Designing a minibinder against an NTF2 domain

The target is an NTF2 domain-containing protein from Arthrodermataceae: MTAAIQEDILTKVSTDATTNFVQSYYSALDNARSTLSTFYAPTVTNLLFNGNIVADGASVQDIFVNQLPPTHYEVQSYDCQVLNPNYPMIPPATADNVASPFGANANRNTSDPVKNMSILVIVSGYVKFGEGKETWDSPNRGFSETFVLVPNPQASSGPKARGKQWLIQSQNFRIVV

The starting binder has 63 residues: MKFRVVIIDADGTVLMEFRRISERPLRAFLASLADIIRHMGGDPSTFEVESDGDRIVIRQRRQ

Predicted structure:
């Protein structure tokens, strides 16, 4: 029972976080490129765009602001999965301990397992690239990508928790044929 | 076409499952698989991908 309740909470939180992230991120790609770096963790582990390594969120923003034509993204579908849950982050009372093979970290906040999970997000859809004058003759190109989102410690610290709750730590974007 | 994908550790525990994932997101997932396994605290080199039709099993080898 305790493990099932924890799983349900994490699933709900991750689903809500994913929905909010997808709505905000793709809107920013099209309409607010100067804010793109704010979606990224300060230290990223792996950012790939069509096989090209990008160093950090500031570099992603620079590409979209200074190098790419305008875009129109249409998300067709997305899915999410909880990664690296810290079991037991909420210790079971006296039940048999169900240890996660991924997990126990002495530095984690054991009172709030949501703050220690990562979220895998998988998105697919279509994108059009404009020609500087908003000419949208180019065909829709299919895309798919993965993100790993991690909690933003700055959003939950101090008397004014600000900024995004979840940040991109890794991303692999591909145009598909 | 929809695929069923599961990641299983050496003890037989299901670490992750997609019941019905389409080919495009599946390709994206598989291209990121090593990074995903690392985020789960695993060692990607200990996992093998087994494919049979619309089923994909990513299984950690026993010692």
């Amino acid at each position: 029972m305790t493990a099932a309740i924890q799983e349900d909470i994490l699933t709900k939180v991750s689903t809500d976080a994913t929905t909010n992230f997808v709505q905000s991120y793709y809107s920013a790609l099209d309409n607010a490129r100067s804010t793109l770096s704010t979606f990224y963790a300060p230290t990223v582990t792996n950012l790939l765009f069509n096989g090209n390594i990008v160093a950090d969120g500031a570099s992603v923003q620079d590409i979209f602001v200074n190098q790419l034509p305008p875009t129109h993204y249409e998300v067709q579908s997305y899915d999410c999965q909880v990664l690296n849950p810290n079991y037991p982050m909420i210790p079971p009372a006296t039940a048999d301990n169900v240890a996660s093979p991924f997990g126990a970290n002495a530095n984690r906040n054991t009172s709030d397992p949501v703050k220690n999970m990562s979220i895998l997000v998988i998105v697919s859809g279509y994108v059009k690239f404009g020609e500087g004058k908003e000419t949208w003759d180019s065909p829709n190109r299919g895309f798919s990508e993965t993100f790993v989102l991690v909690p933003n410690p700055q959003a939950s610290s101090g008397p004014k928790a600000r900024g995004k709750q979840w940040l991109i730590q890794s991303q692999n974007f591909r145009i598909v044929v | 076409m929809k695929f069923r994908v599961v990641i299983i550790d050496a003890d037989g525990t299901v670490l992750m499952e997609f019941r019905r994932i389409s080919e495009r997101p599946l390709r994206a997932f598989l291209a990121s698989l090593a990074d995903i396994i690392r985020h789960m605290g695993g060692d990607p080199s200990t996992f093998e991908v087994e494919s049979d039709g619309d089923r994909i099993v990513i299984r950690q080898r026993r010692q």

The site lies mostly on the target's beta strands. The binder's second strand meets target Q81, L120 and I122, while its first helix covers both nonpolar target residues, including L83 and V148, and polar ones, including S144, T146 and N172. All structures here are predictions, and every change in binding is a computer model's assessment of them, not a measurement. Each mutant is made from the best design so far and compared with it.

Q: Binder M16 rests against target Q81 and L120, R24 hydrogen-bonds to target G125 and Y126, and D35 to target S170. What happens with M16L, R24L and D35V?

A: Predicted affinity falls sharply. L16 keeps only target Q81, L24 lies against target S124 and V176, and V35 meets target N46. Lost packing or lost hydrogen bonds could be responsible, but no single edit can be blamed.

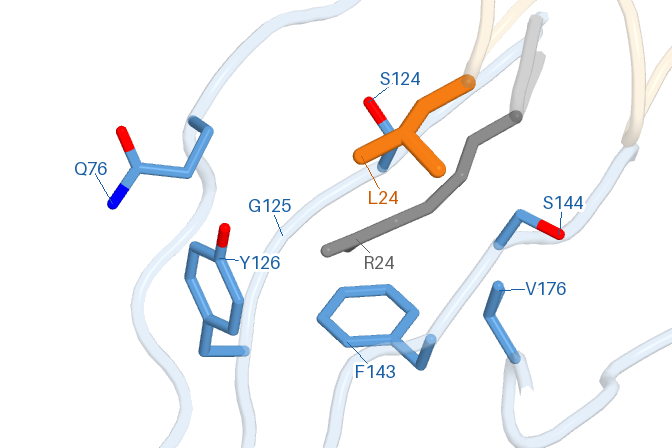
R24L near target S124, G125, Y126 and V176, with the old side chain gray, the new one orange and target residues blue. In every panel, a dashed line is a polar contact in that particular model; some don't hold up in repeat predictions, and the text doesn't count them.

Q: Binder E17 hydrogen-bonds through its backbone to target Q81, and I21 grazes target I122. How do E17I and I21M fare?

A: The mutant is far inferior by the score. The backbone bond disappears, and M21 gains no firmer contact. Since isoleucine has the same backbone groups as glutamate, the loss may reflect a shifted strand.

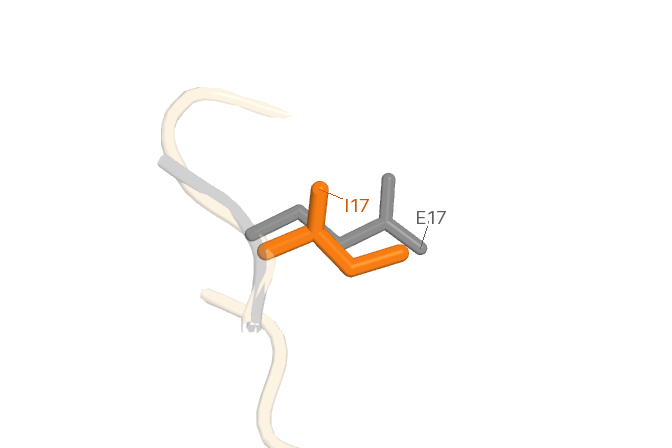
The binder's E17I edit in close-up.

Q: Next to E17 and its backbone bond, binder F18 sits against target Q81 and I122. In a loop, G42 brushes target F102. What about E17R, F18L and G42Y?

A: There is a large fall in predicted affinity. R17 and L18 hardly reach their old partners, and Y42 finds no lasting contact. Leucine may be too small to replace the aromatic ring, though that edit is not isolated.

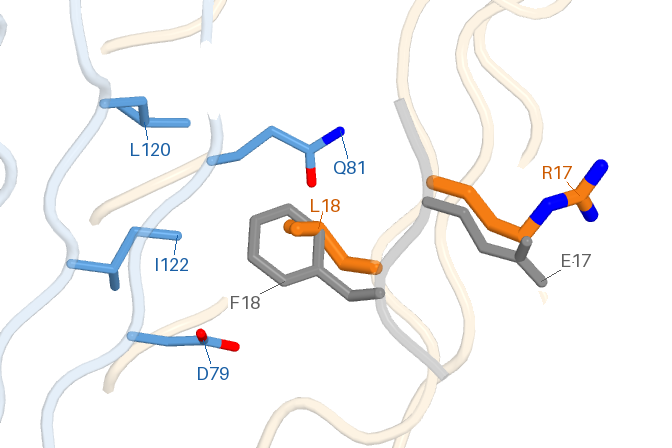
F18L and E17R beside target D79, Q81, L120 and I122.

Q: Binder P25 lightly touches target S124 and I122, the latter also a partner of F18. What do F18R and P25F do?

A: Predicted affinity falls steeply, and the binder cannot be placed with confidence. A charge beside a nonpolar patch and a bulky ring at position 25 are both plausible causes.

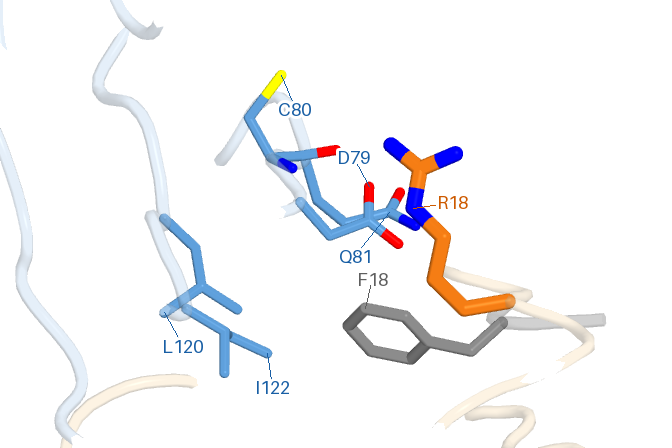
F18R, overlaid on the earlier design's pose, near target Q81, L120 and I122.

Q: Binder H39 contacts target V148 and hydrogen-bonds to target Q169, while G42 skims target F102. Suppose we make H39Y and G42Y?

A: By the score, this is much inferior, and no reliable binding arrangement emerges. Tyrosine is longer than histidine and may not fit the same mixed polar and nonpolar space.

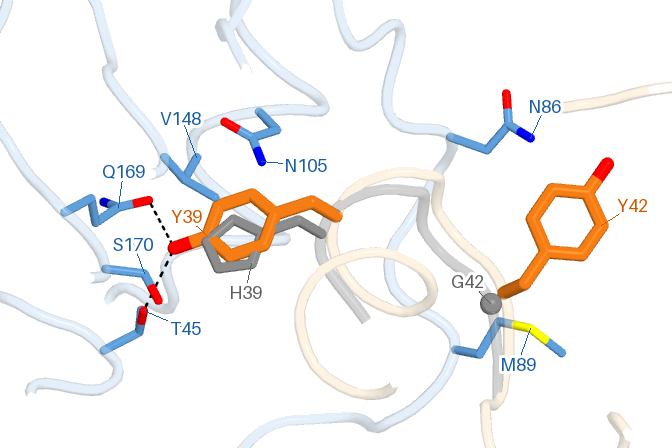
H39Y and G42Y with target N86, M89, V148 and Q169.

Q: On the helix, binder A31 just reaches target N172, and D35 bonds to target S170. What follows from A31I and D35R?

A: Predicted affinity falls a long way. The binder's position becomes uncertain, so crowding by two larger side chains a helical turn apart is only a guess.

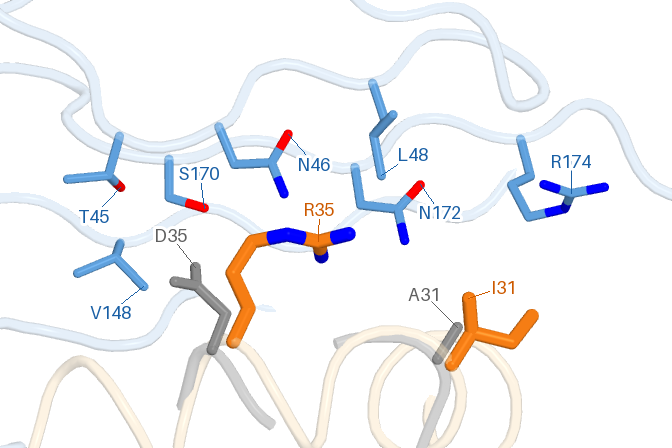
D35R and A31I near target N46, S170 and N172.

Q: Binder D9 has no stable target contact, whereas R24 meets target G125, Y126 and V176. How does a mutant with D9E and R24D compare?

A: It is far inferior by the score and has no dependable pose. Suspicion falls more naturally on R24D, which shortens an interface side chain and reverses its charge, although the edits are not separated.

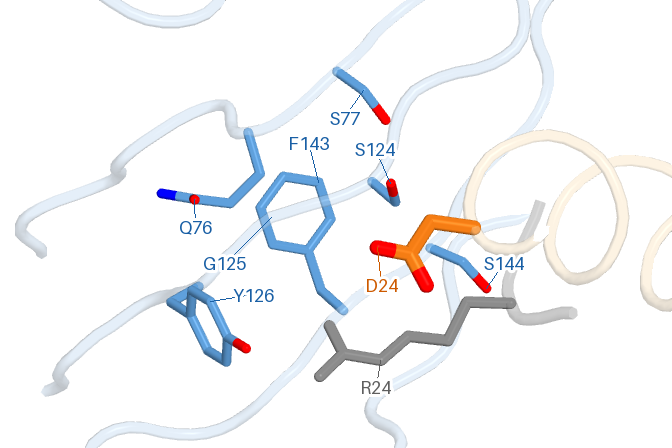
R24D beside target S124, G125, Y126 and F143.

Q: Binder S32 hydrogen-bonds to target T146 and N172, E17 to target Q81, and D35 to target S170. What if we combine E17R, S32T and D35R?

A: Predicted affinity falls heavily, with no trustworthy complex to inspect. Both mutants carrying D35R behave this way, hinting that arginine is poorly suited there.

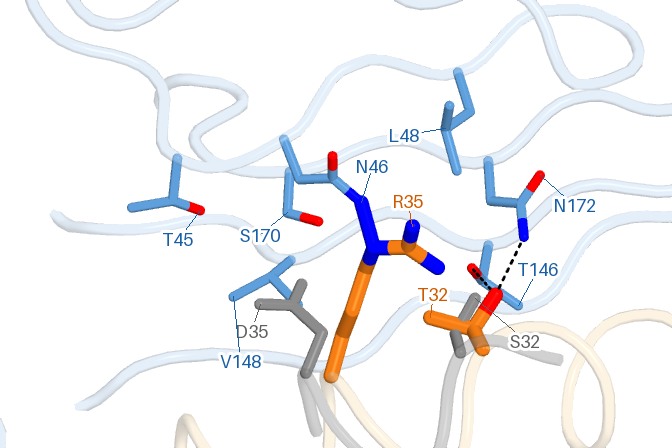
D35R and S32T facing target T146, S170 and N172.

Q: Binder G41 grazes target F102, E17 bonds to target Q81, and R24 to target G125 and Y126. Where do E17Q, R24M and G41A lead?

A: They lead to a design much inferior by the score. Q17 keeps the backbone bond, M24 lies against target G142 and V176 without arginine's hydrogen bonds, and A41 makes no steady contact. Those bonds may be inadequately replaced, or the loop may need glycine's flexibility.

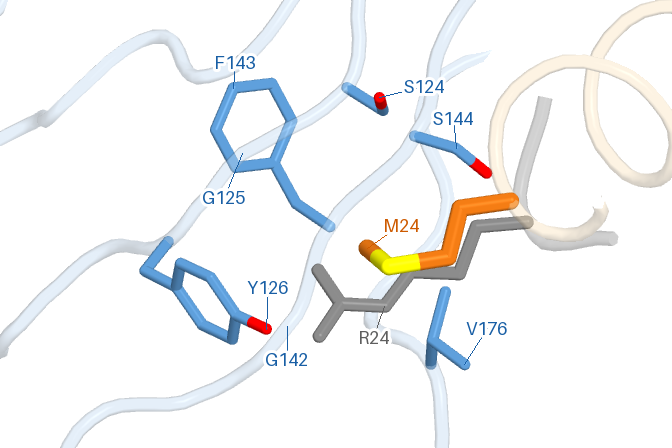
R24M among target G125, Y126, G142 and V176.

Q: Binder P25 has only glancing contact with target I122 and S124, and D35 bonds to target S170. What do you expect of P25A and D35V?

A: Predicted affinity rises, and both edits carry forward. A25 and V35 touch the target only lightly. Elsewhere, binder R24 gains target S144 and H39 gains target Y87, while S32 loses its bond to target N172. The contacts offer no clear explanation, though removing proline may let the helix settle differently. D35V also appeared in the first mutant, so a losing combination need not condemn each member.

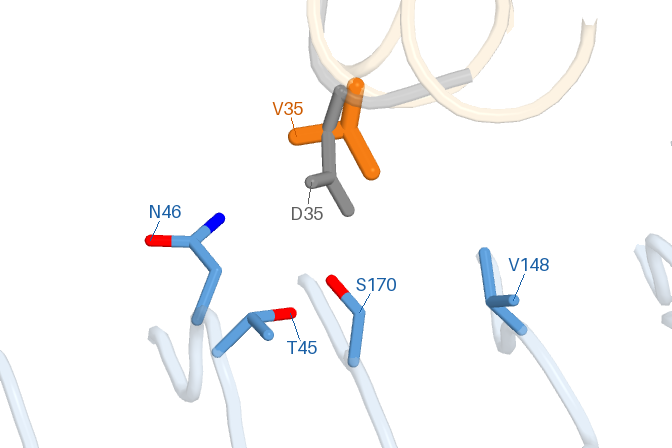
D35V near target T45, N46, V148 and S170.

Q: Binder A28 now sits loosely by target I122, S144, E145 and T146, and M40 leans on target L83. What comes of A28T and M40K?

A: The pair is superior by the score and is kept. T28 fits against target S144, E145, N172 and R174 and hydrogen-bonds to target T146. K40 stays against target L83 and bonds to its backbone. Binder R24 and S32 lose their bonds to target G125 and T146, respectively. Each new side chain combines carbons for packing with a hydrogen-bond donor, which probably suits this surface.

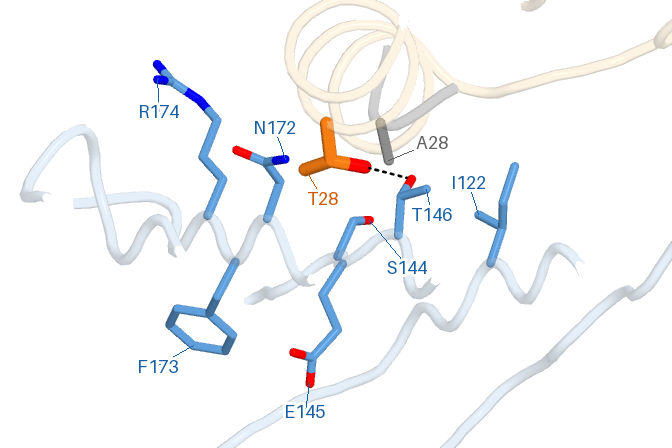
A28T with target S144, E145, T146, N172 and R174.

Q: Binder H39 now nestles among target L83, Y87 and V148 and bonds to target N84, S118 and Q169. Binder S32 rests on target T146. How about S32Q and H39V?

A: Predicted affinity falls markedly, and the binder has no convincing placement. Valine cannot supply histidine's side-chain hydrogen bonds, a likely cost, though Q32 may contribute.

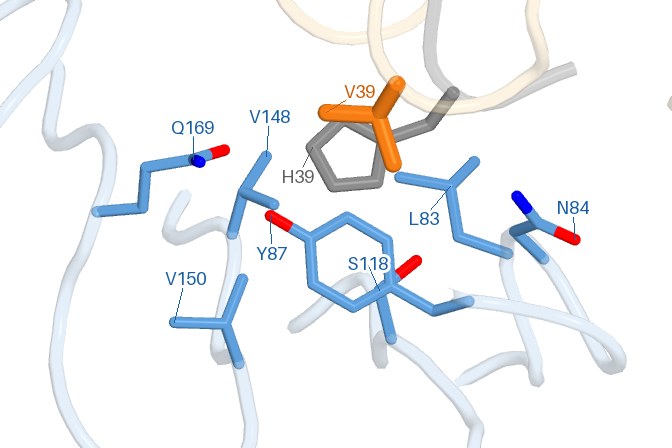
H39V, overlaid on the earlier design's pose, among target L83, Y87, S118 and Q169.

Q: Binder A25 skims target I122, S124, S144 and T146, while F29 covers target L120 and I122 and bonds through its backbone to target T146. What is the effect of A25S and F29L?

A: Predicted affinity is about unchanged, and neither edit is kept. S25 remains a light contact, and L29 retains the backbone bond but loses the ring's packing. New bonds from binder R24 to target G125 and S144 may compensate.

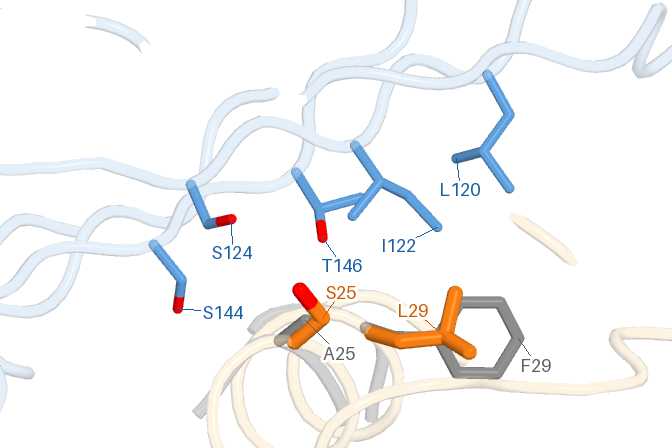
F29L and A25S near target L120, I122, S124 and T146.

Q: Binder R4 has no regular partner on the target, S22 brushes target S124 and S144, and R24 lies along target G142, F143, S144 and V176. What happens with R4N, S22N and R24L?

A: Predicted affinity rises, making this the best design so far. N4 stays out of contact, N22 hydrogen-bonds to target S124, and L24 presses against target F143, S144, R174 and I175. Binder T28 adds a bond to the backbone of target T146. Unlike in the first mutant, leucine replaces an arginine that has already lost its hydrogen bonds, so the swap may cost less. Asparagine's extra reach may also help.

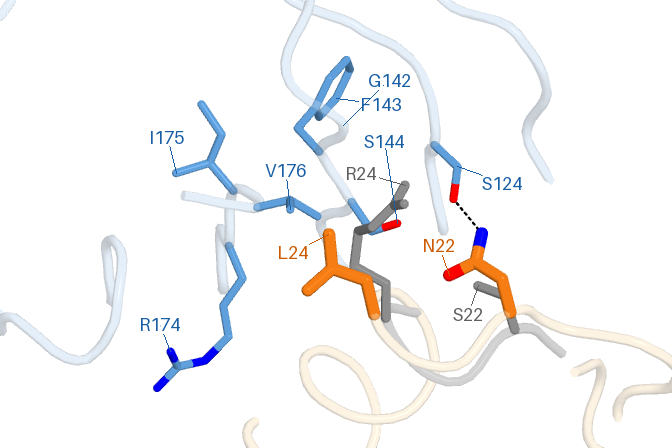
R24L and S22N beside target S124, F143, S144, R174 and I175.

Q: Binder E17 still makes its backbone bond to target Q81, and S32 contacts target T146. How do E17R and S32L compare?

A: The two designs are roughly level by the score, so the edits are not retained. R17 preserves the bond, and L32 spreads across target N46, T146, S170, Q171 and N172, while binder R27 loses its packing on target R174. Covering polar groups with leucine may bring little benefit.

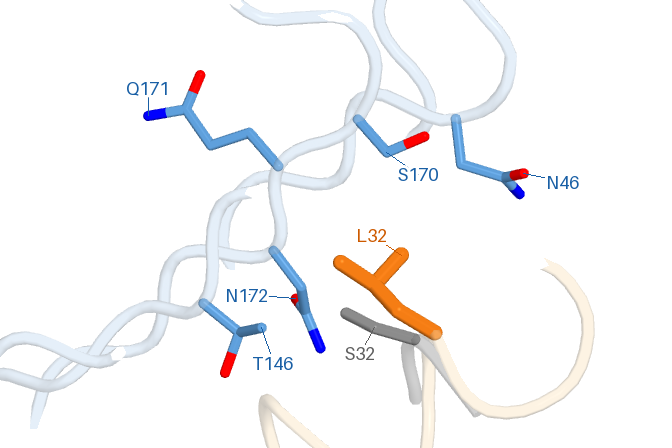
S32L facing target N46, T146, S170, Q171 and N172.

Q: Binder A25 bonds through its backbone to target S144, R27 lies against target R174 despite their like charges, and A31 grazes target N46 and N172. What of A25N, R27K and A31K?

A: This mutant is inferior by the score. N25 meets target I122 and bonds to target V123 and S144, K31 engages target N46 and N172, and K27 scarcely reaches target R174. Meanwhile, binder N22 loses its bond to target S124, L24 loses target I175, and T28 loses its bond to the backbone of target T146. The new contacts seem to displace more useful ones.

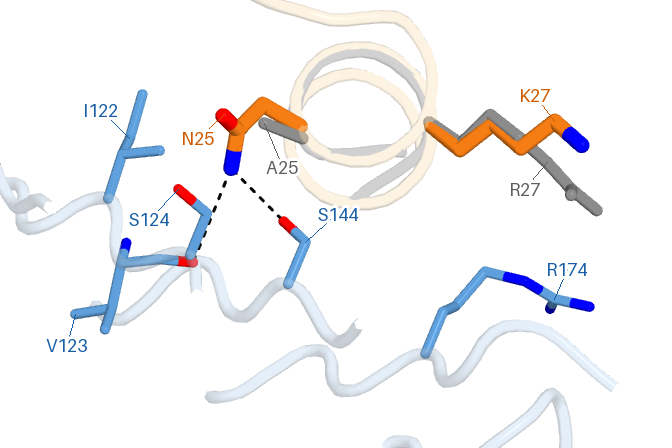
A25N and R27K near target I122, V123, S144 and R174.

The best design overall carries R4N, S22N, R24L, P25A, A28T, D35V and M40K, and its predicted affinity is far above that of the start: MKFNVVIIDADGTVLMEFRRINELALRTFLASLAVIIRHKGGDPSTFEVESDGDRIVIRQRRQ

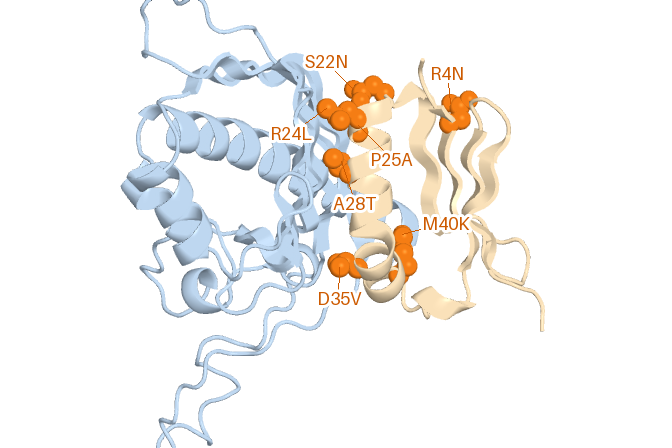
The final complex, with the target pale blue, the binder pale orange and side chains that differ from the start as orange spheres.

What, then, does this target want? The predictions favor nonpolar cover for target L120 and its neighbors, supplied by binder M16, F18, F29 and I36, although leucine at 29 is tolerated alongside A25S. Binder position 17 holds target Q81 through its backbone, a bond that glutamate, glutamine and arginine can each support.

Around that patch, they favor side chains that can hydrogen-bond: binder N22 to target S124, T28 to target T146, H39 to target S118 and Q169, and K40 to the backbone of target L83. Alanine at binder position 25 and valine at 35 do well together, and leucine suits 24 in the later setting. These edits arrive in groups, so their individual shares are unknown.

The predictions disfavor the combinations that replace binder F18 or H39, put arginine at 35 or aspartate at 24, or enlarge 25 to asparagine or phenylalanine. They also give little reason to add contacts at the expense of those already made by binder N22, L24 and T28.